Interviewer: The target is a DUF4262 domain-containing protein from Geodermatophilaceae, possibly just one domain of it: MTTDPQTIAWLDQEDAHLATVVRQSRFAVQYVGSGEEPGEPAFGYTVGLFGLGHPELVMVGLGPERTHALLGEVAAMVVDGRDLVPGELVSWDGWAGRLHVEVCPNPGEVLFAANRFYQRPAEYSVPAYQLAWPHCDGVFPWEAGYPCGPECQPRPGTWRA

The starting minibinder is: MPSYHLILVYIGDDYILINHITDDGNEYYLLDLEKGEVRELTEEEFEEELRRFREEKRRRRRR

Folding the sequences together gives this model.
Amino acid sequence: MTTDPQTIAWLDQEDAHLATVVRQSRFAVQYVGSGEEPGEPAFGYTVGLFGLGHPELVMVGLGPERTHALLGEVAAMVVDGRDLVPGELVSWDGWAGRLHVEVCPNPGEVLFAANRFYQRPAEYSVPAYQLAWPHCDGVFPWEAGYPCGPECQPRPGTWRA
Amino acid sequence: MPSYHLILVYIGDDYILINHITDDGNEYYLLDLEKGEVRELTEEEFEEELRRFREEKRRRRRR
């Protein structure tokens, strides 16, 4: 697939910038915005945790500020040596909520910037975990009483970038 | 606490809008995929392009 040389050059500069951020801060967060309408969920993910031997982290269905804050808290635990386990709940002092760790089965369809950074084709994508966030009163999408339809927070494997 | 390194990306049909958010402020770019050009935007230009992006997404969902 050919892409214009100026676009390629800019993407190479972006990867070099990411390399500096990852070296200094261990990860960066990329957020892919959507329109204000339902149907294409906005999402964010880390770039850098793969270099520490850990899957990248993904969140879907939240705005950029909350996504950045929550991914940042959990990614910082990983930087400090935490190895997340699918199925576990993650929380921390000063936050009343919890996040549920789930395998992302299609990371090659989600983590475009991470896979460009690590030079991985989609079929050999870096691995990812999706962090499920609870709605009000701590209710997750698979639980009775969840107040939204499935489009509020798509389940792993049911959505793509 | 995580560093303030957040990259916002908005993917249109033939362009990509990018906002780098750092401790030193915001930088804005338009990747014009049809022309093969990259342009740095002012904040005002970025807001106008973002309005266009949102309007295009609304039209694609109409019945």

Where do they meet?

Designer: The binder's first strand pairs with the target's strand through backbone hydrogen bonds to Val29, Tyr31 and Gly33. Other binder strands cover the target helix bearing Trp10 and Glu14, while the binder's helix brings positive charges to an acidic target loop containing Glu36, Glu37 and Glu40. All structures and outcomes here are model predictions, plausible but untested.

Interviewer: The first mutant has asparagine in place of His5, threonine in place of Ile7 and isoleucine in place of Leu17. What happens?

Designer: Predicted affinity rises sharply, and this becomes the incumbent, the design that subsequent mutants build on and are compared with. Asn5 and Thr7 preserve the strand pairing, and position 7 trades the target's Leu18 for Gln30. Threonine suits a strand and may better match that polar neighbour, but the replacements share the credit. Position 17 makes no lasting target contact, and the binder's Arg58 loses its salt bridge to the target's Glu36.

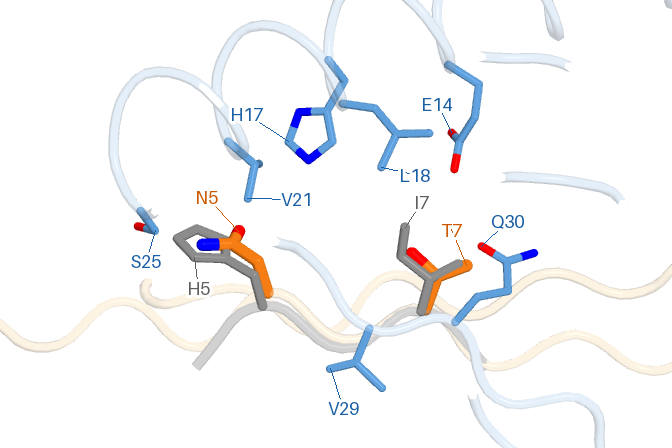
Threonine in place of Ile7 and asparagine in place of His5 near the target's Val21, Val29 and Gln30, with old side chains gray, new ones orange and target residues blue. Throughout, dashed lines are the polar contacts of just the one model drawn; the text follows the consensus of the predictions, so the two can differ.

Interviewer: What about phenylalanine in place of Leu31 and lysine in place of Leu33?

Designer: Predicted binding is unchanged, so the incumbent stays. Phe31 still meets the target's Trp10 and also reaches Thr7, but Lys33 makes no lasting contact and the binder's Val38 loses the target's Gln6. Gains and losses may cancel.

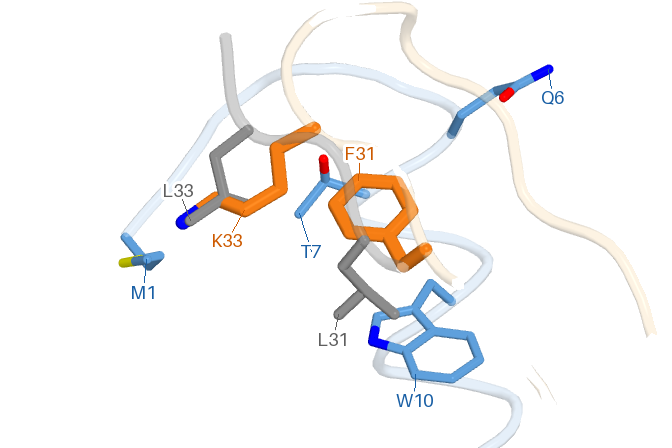
Phenylalanine in place of Leu31 and lysine in place of Leu33, with the target's Thr7 and Trp10.

Interviewer: And lysine in place of Arg39, with alanine in place of Arg61?

Designer: The predicted effect is neutral. Position 39 lies off the interface. Ala61 still touches the target's Glu37 but gives up arginine's hydrogen bond to the Pro38 backbone, which therefore looks dispensable.

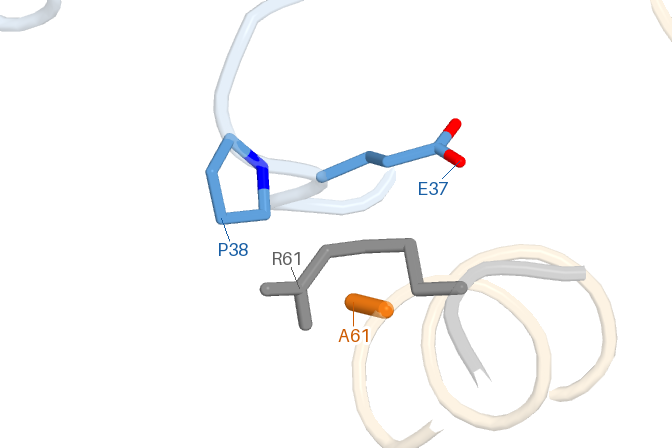
Alanine in place of Arg61, beside the target's Glu37 and Pro38.

Interviewer: Suppose we put tyrosine in place of Leu6, leucine in place of Val9 and lysine in place of His20?

Designer: Predicted affinity falls steeply. Tyr6 and Leu9 keep their predecessors' partners, and Lys20 forms a salt bridge with the target's Glu14. However, the binder's Asn5 loses its backbone bond to the target's Val29. Larger side chains may disturb the strand pairing.

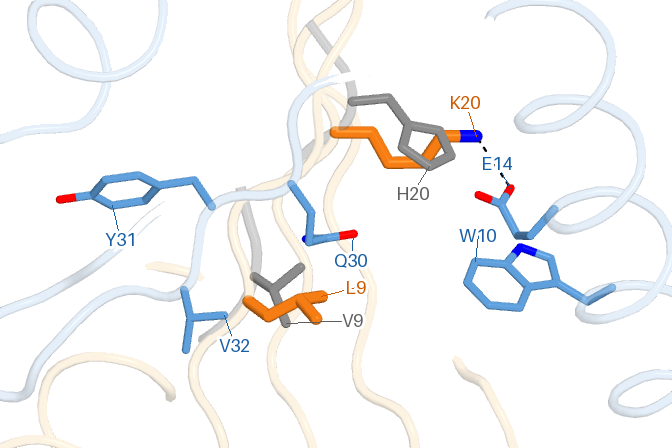
Leucine in place of Val9 and lysine in place of His20, with the target's Glu14, Gln30 and Tyr31.

Interviewer: How does phenylalanine in place of Leu8 fare, alongside tyrosine in place of Arg60?

Designer: That mutant is expected to be a weaker binder. Phe8 lies against the target's Tyr31 and Pro64, as leucine does, while position 60 stays clear of the target. The rigid ring may fit less well, though the contacts show no obvious cause.

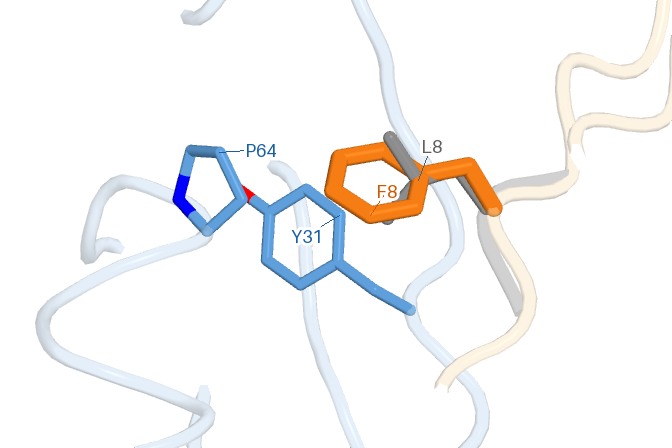
Phenylalanine in place of Leu8, next to the target's Tyr31 and Pro64.

Interviewer: What follows from histidine in place of Thr7 and asparagine in place of Gly36?

Designer: Predicted binding is greatly reduced, and the binder has no reliable placement. Thr7 sits amid the strand pairing, beside the target's Gln30, where a ring may be awkward. Gly36 only grazes the target's Asp4 and Gln6, but its flexibility could matter to the binder's fold.

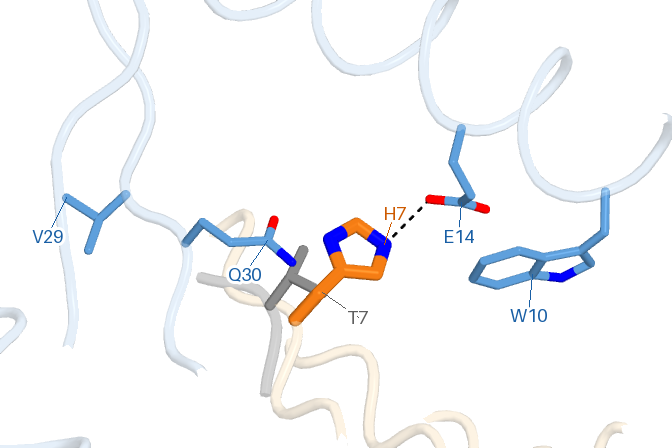
Histidine in place of Thr7, with the target's Val29 and Gln30.

Interviewer: Take serine in place of Leu6, glutamate in place of Arg54 and histidine in place of Arg61.

Designer: The predicted effect is strongly negative, and the binder shifts. Ser6 still touches the target's Val29 and His68 but offers less hydrophobic surface. Positions 54 and 61 let go of the acidic loop, and the salt bridges to the target's Glu36 and Glu40 vanish. Glu54 plausibly repels that loop.

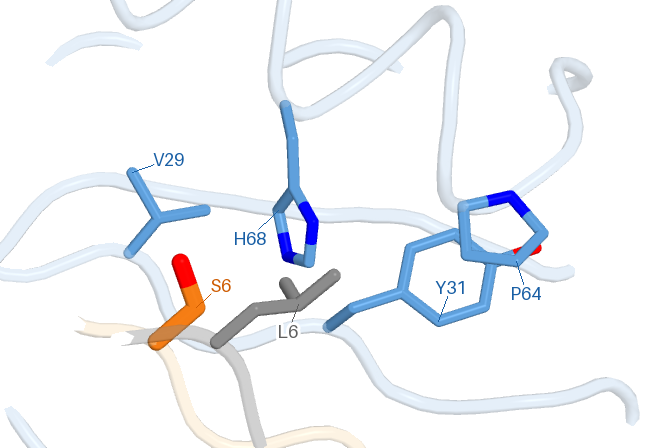
Serine in place of Leu6, near the target's Val29 and His68.

Interviewer: What of valine in place of Ile18 and isoleucine in place of His20?

Designer: Predicted affinity holds steady. Val18 maintains contact with the target's Trp10. Ile20 merely brushes the target helix and cannot make histidine's hydrogen bond to Glu14, suggesting that this bond is optional.

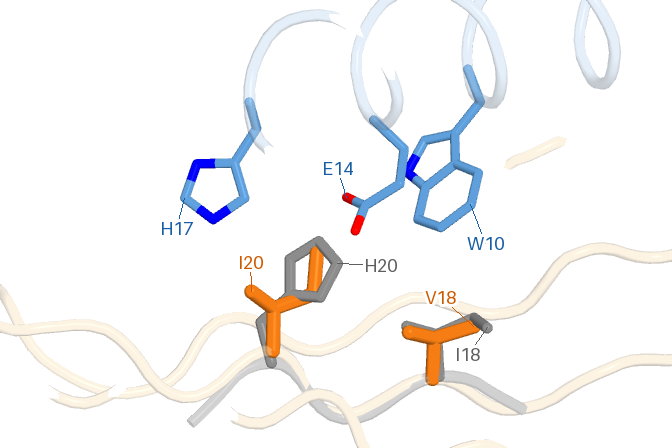
Isoleucine in place of His20 and valine in place of Ile18, with the target's Trp10, Glu14 and His17.

Interviewer: And glutamine in place of Asn5, plus phenylalanine in place of His20?

Designer: This is expected to be a much weaker binder. Gln5 keeps its backbone bond but loses the target's Val21, while Phe20 rests against the target's Trp10 and Glu14 without a hydrogen bond. Since Ile20 also lacks that bond, the ring's bulk or the longer Gln5 is a likelier cause.

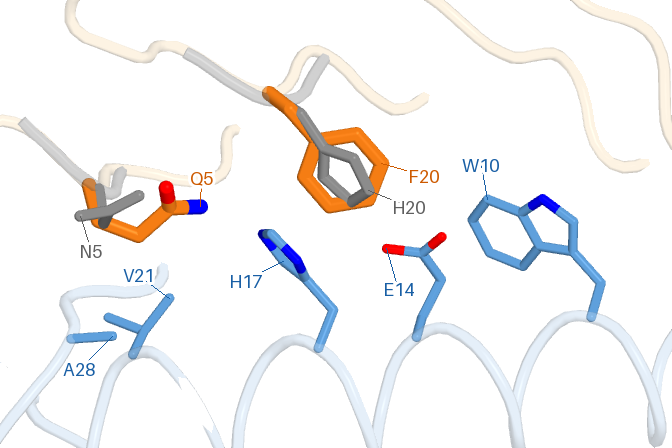
Glutamine in place of Asn5 and phenylalanine in place of His20, with the target's Trp10, Glu14 and Val21.

Interviewer: How about methionine in place of Leu6, tyrosine in place of Leu31 and aspartate in place of Gly36?

Designer: Predicted binding is reduced, although each touches more of the target. Met6 adds Tyr31 and Pro64, the binder's Tyr31 adds Thr7 and Leu11, and Asp36 hydrogen-bonds to Thr3. Meanwhile the backbone bond between the binder's Asn5 and the target's Val29 disappears, so the extra contacts may come at the pairing's expense.

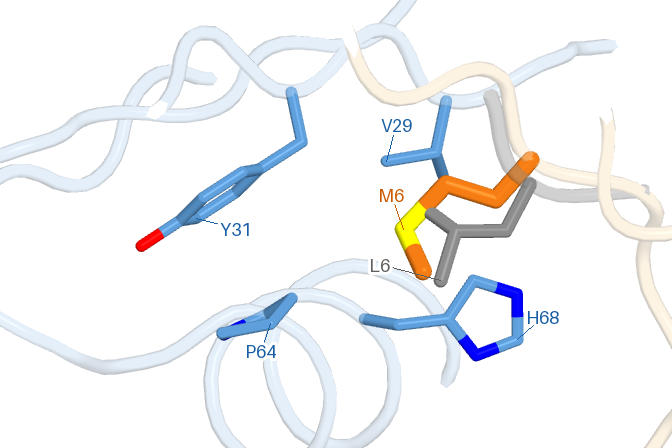
Methionine in place of Leu6, among the target's Val29, Tyr31, Pro64 and His68.

Interviewer: Consider lysine in place of Leu6, leucine in place of Val9 and valine in place of Ile18.

Designer: Predicted affinity falls a long way, with no dependable bound arrangement. Val18 is tolerated in an earlier mutant, which points to the first strand. Lys6 would bring charge against the target's hydrophobic Val29, and Leu9 lacks valine's strand-favoring branch near the backbone.

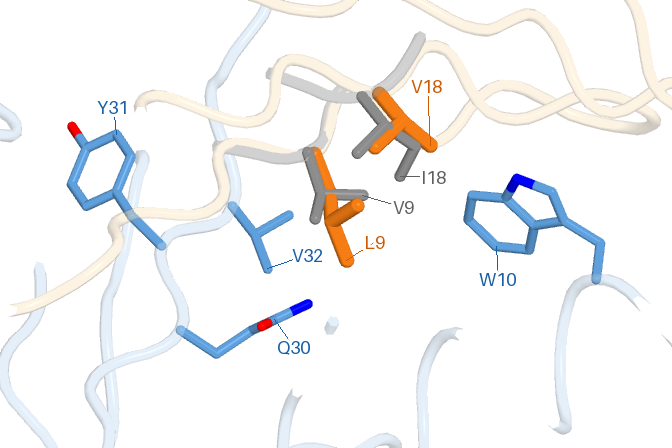
Leucine in place of Val9 and valine in place of Ile18, with the target's Trp10, Gln30 and Val32.

Interviewer: What comes of aspartate in place of Ile11, alanine in place of Leu33 and arginine in place of Lys57?

Designer: The predicted effect is negative. Asp11 and Ala33 lose their predecessors' faint contacts. Arg57 trades a salt bridge with the target's Glu40 for a hydrogen bond to the Ser34 backbone. The target's Glu36 loses its salt bridge with the binder's Arg54 and lies near the binder's Asp13, probably a poorer charge match.

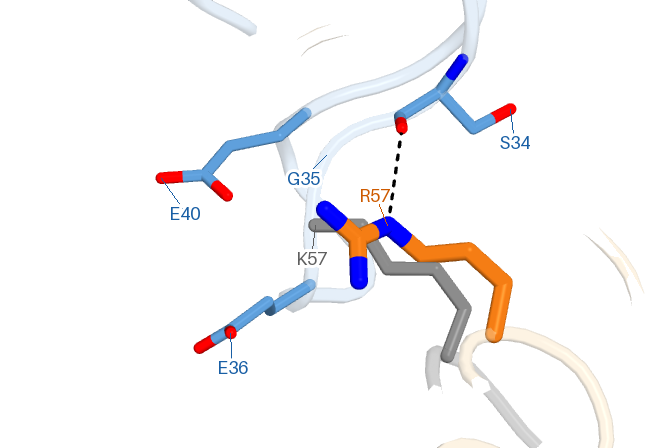
Arginine in place of Lys57, by the target's Ser34, Gly35, Glu36 and Glu40.

Interviewer: And tryptophan in place of Asn5, with asparagine in place of Phe53?

Designer: Predicted binding is heavily reduced. Trp5 retains the target's Val21 and Val29, but Asn53 loses Ser34, and the salt bridges from the binder's Arg54 and Lys57 break. Phe53 may help seat the helix against the acidic loop, though tryptophan could also contribute to the loss.

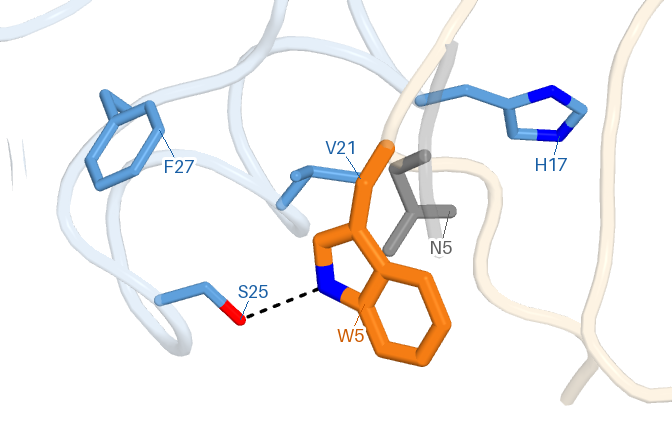
Tryptophan in place of Asn5, near the target's His17, Val21 and Phe27.

Interviewer: What does asparagine in place of Ser3 do, together with tyrosine in place of Arg60?

Designer: It leaves predicted binding unchanged. Asn3 gains a peripheral hydrogen bond from its backbone to the target's Ser25, and Tyr60 again stays clear of the target. Tolerance of Tyr60 here makes Phe8 the likelier cause of the earlier decline.

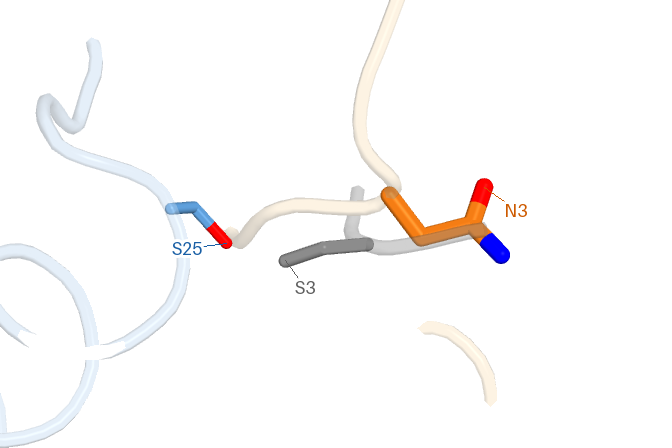
Asparagine in place of Ser3, beside the target's Ser25.

Interviewer: Now methionine in place of Leu6 and proline in place of Leu8?

Designer: The predicted effect is severely negative, and the complex has no trustworthy arrangement. The leucines normally cover the target's Val29, His68, Tyr31 and Pro64. Met6 allows a bound structure in another mutant, so suspicion falls on proline, which lacks a backbone amide hydrogen and distorts strands.

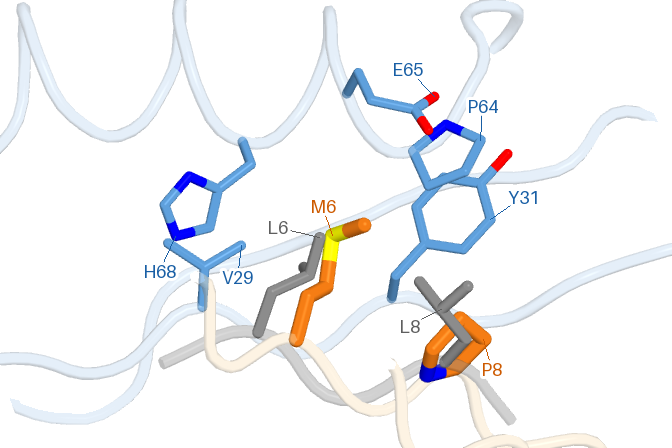
Methionine in place of Leu6 and proline in place of Leu8, with the target's Val29, Tyr31, Pro64 and His68.

Interviewer: What happens with alanine in place of Leu8 and glutamine in place of Glu37?

Designer: Predicted affinity falls. Ala8 touches the target's Tyr31 but no longer reaches Pro64, probably leaving that patch underfilled. The binder's position 37 remains marginal, though neighbouring Val38 loses its hold on the target's Gln6.

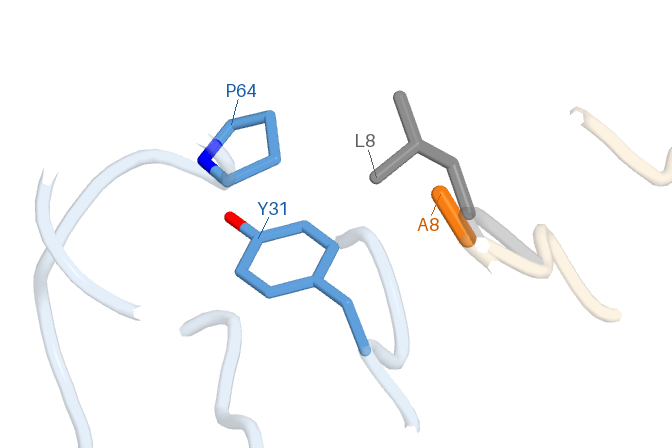
Alanine in place of Leu8, facing the target's Tyr31 and Pro64.

Interviewer: And alanine in place of Gly36, with methionine in place of Glu37?

Designer: We expect a weaker binder. Both positions still only skim the target near Gln6. Elsewhere, the binder's Tyr29 loses the target's Trp10, and Val38 loses its backbone bond to Gln6, hinting at an indirect change in how the sheet sits.

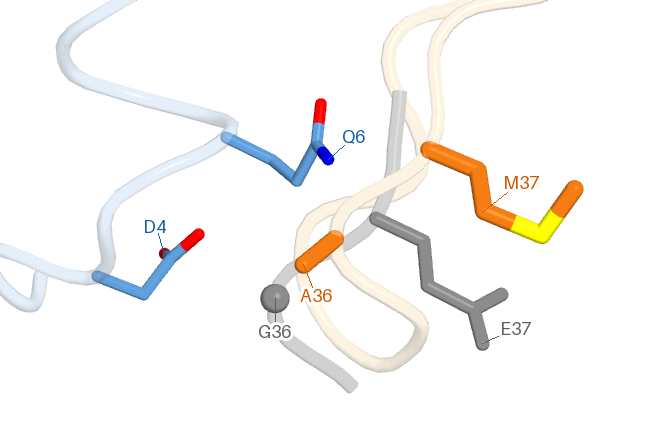
Alanine in place of Gly36 and methionine in place of Glu37, near the target's Asp4 and Gln6.

Interviewer: How about isoleucine in place of Leu8 and tyrosine in place of Ile11?

Designer: Predicted binding is improved, making this the new incumbent. Ile8 keeps the target's Tyr31 and Pro64, with leucine's size and a shape that favors strands. Where Ile11 hardly reaches the target's Val32, Tyr11 rests against both Val32 and Phe112. That added hydrophobic contact is a plausible explanation, but neither replacement is seen alone.

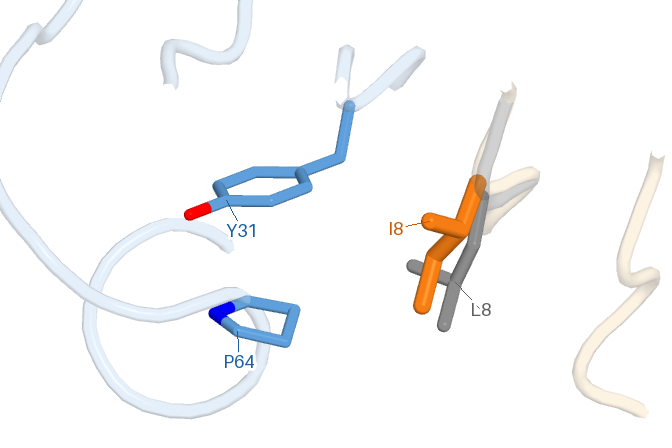
Isoleucine in place of Leu8, against the target's Tyr31 and Pro64.

Interviewer: What about threonine in place of Ile18, tryptophan in place of Phe53 and alanine in place of Arg60?

Designer: Predicted affinity falls relative to the new incumbent. Trp53 adds the target's Gly33 to Ser34, and Ala60 just grazes the target's Glu37. Thr18 still meets the target's Trp10, but its polarity may suit that ring less than isoleucine or valine. The binder's Tyr4 also loses hydrogen bonds to the target's Glu14 and His17.

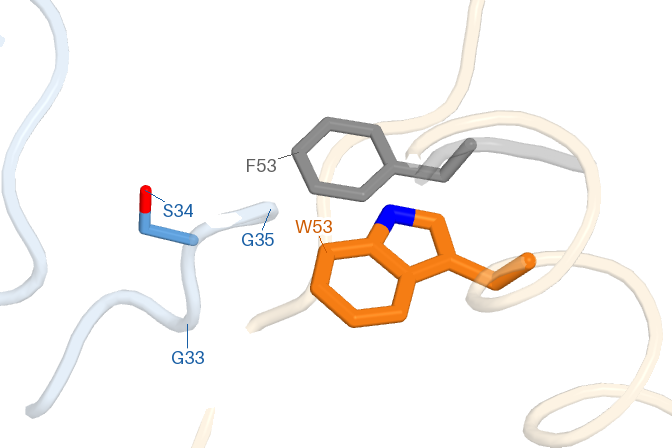
Tryptophan in place of Phe53, by the target's Gly33, Ser34 and Gly35.

Interviewer: Which design comes out best overall?

Designer: The one carrying Asn5, Thr7, Ile8, Tyr11 and Ile17, which is expected to be a much stronger binder than the start: MPSYNLTIVYYGDDYIIINHITDDGNEYYLLDLEKGEVRELTEEEFEEELRRFREEKRRRRRR

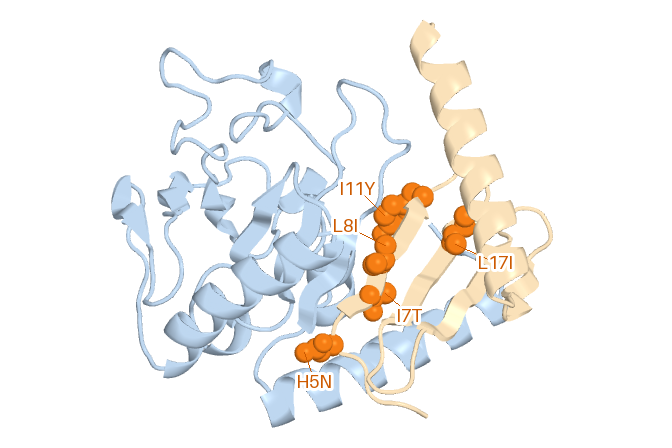
The final complex, with the target pale blue, the binder pale orange and side chains that differ from the start as orange spheres.

Interviewer: So what does this target want from a binder?

Designer: The predictions favor intact backbone pairing from binder positions 5, 7 and 9 to the target's Val29, Tyr31 and Gly33, with compact side chains: asparagine, threonine and valine. They favor leucine at 6 against the target's Val29 and His68, isoleucine at 8 against Tyr31 and Pro64, and tyrosine at 11 reaching Val32 and Phe112. Binder positions 18, 29, 31 and 38 should give the target's Trp10 hydrophobic cover, while Phe53 and positive charges at 54 and 57 face the acidic loop.

Most replacements come in groups, so individual blame is uncertain. Still, the predictions argue against proline or charge in the paired strand, rings at 7 or 8, alanine at 8, acidic residues facing the acidic loop, and replacing Gly36. Extra contacts seem to offer little when the strand pairing suffers.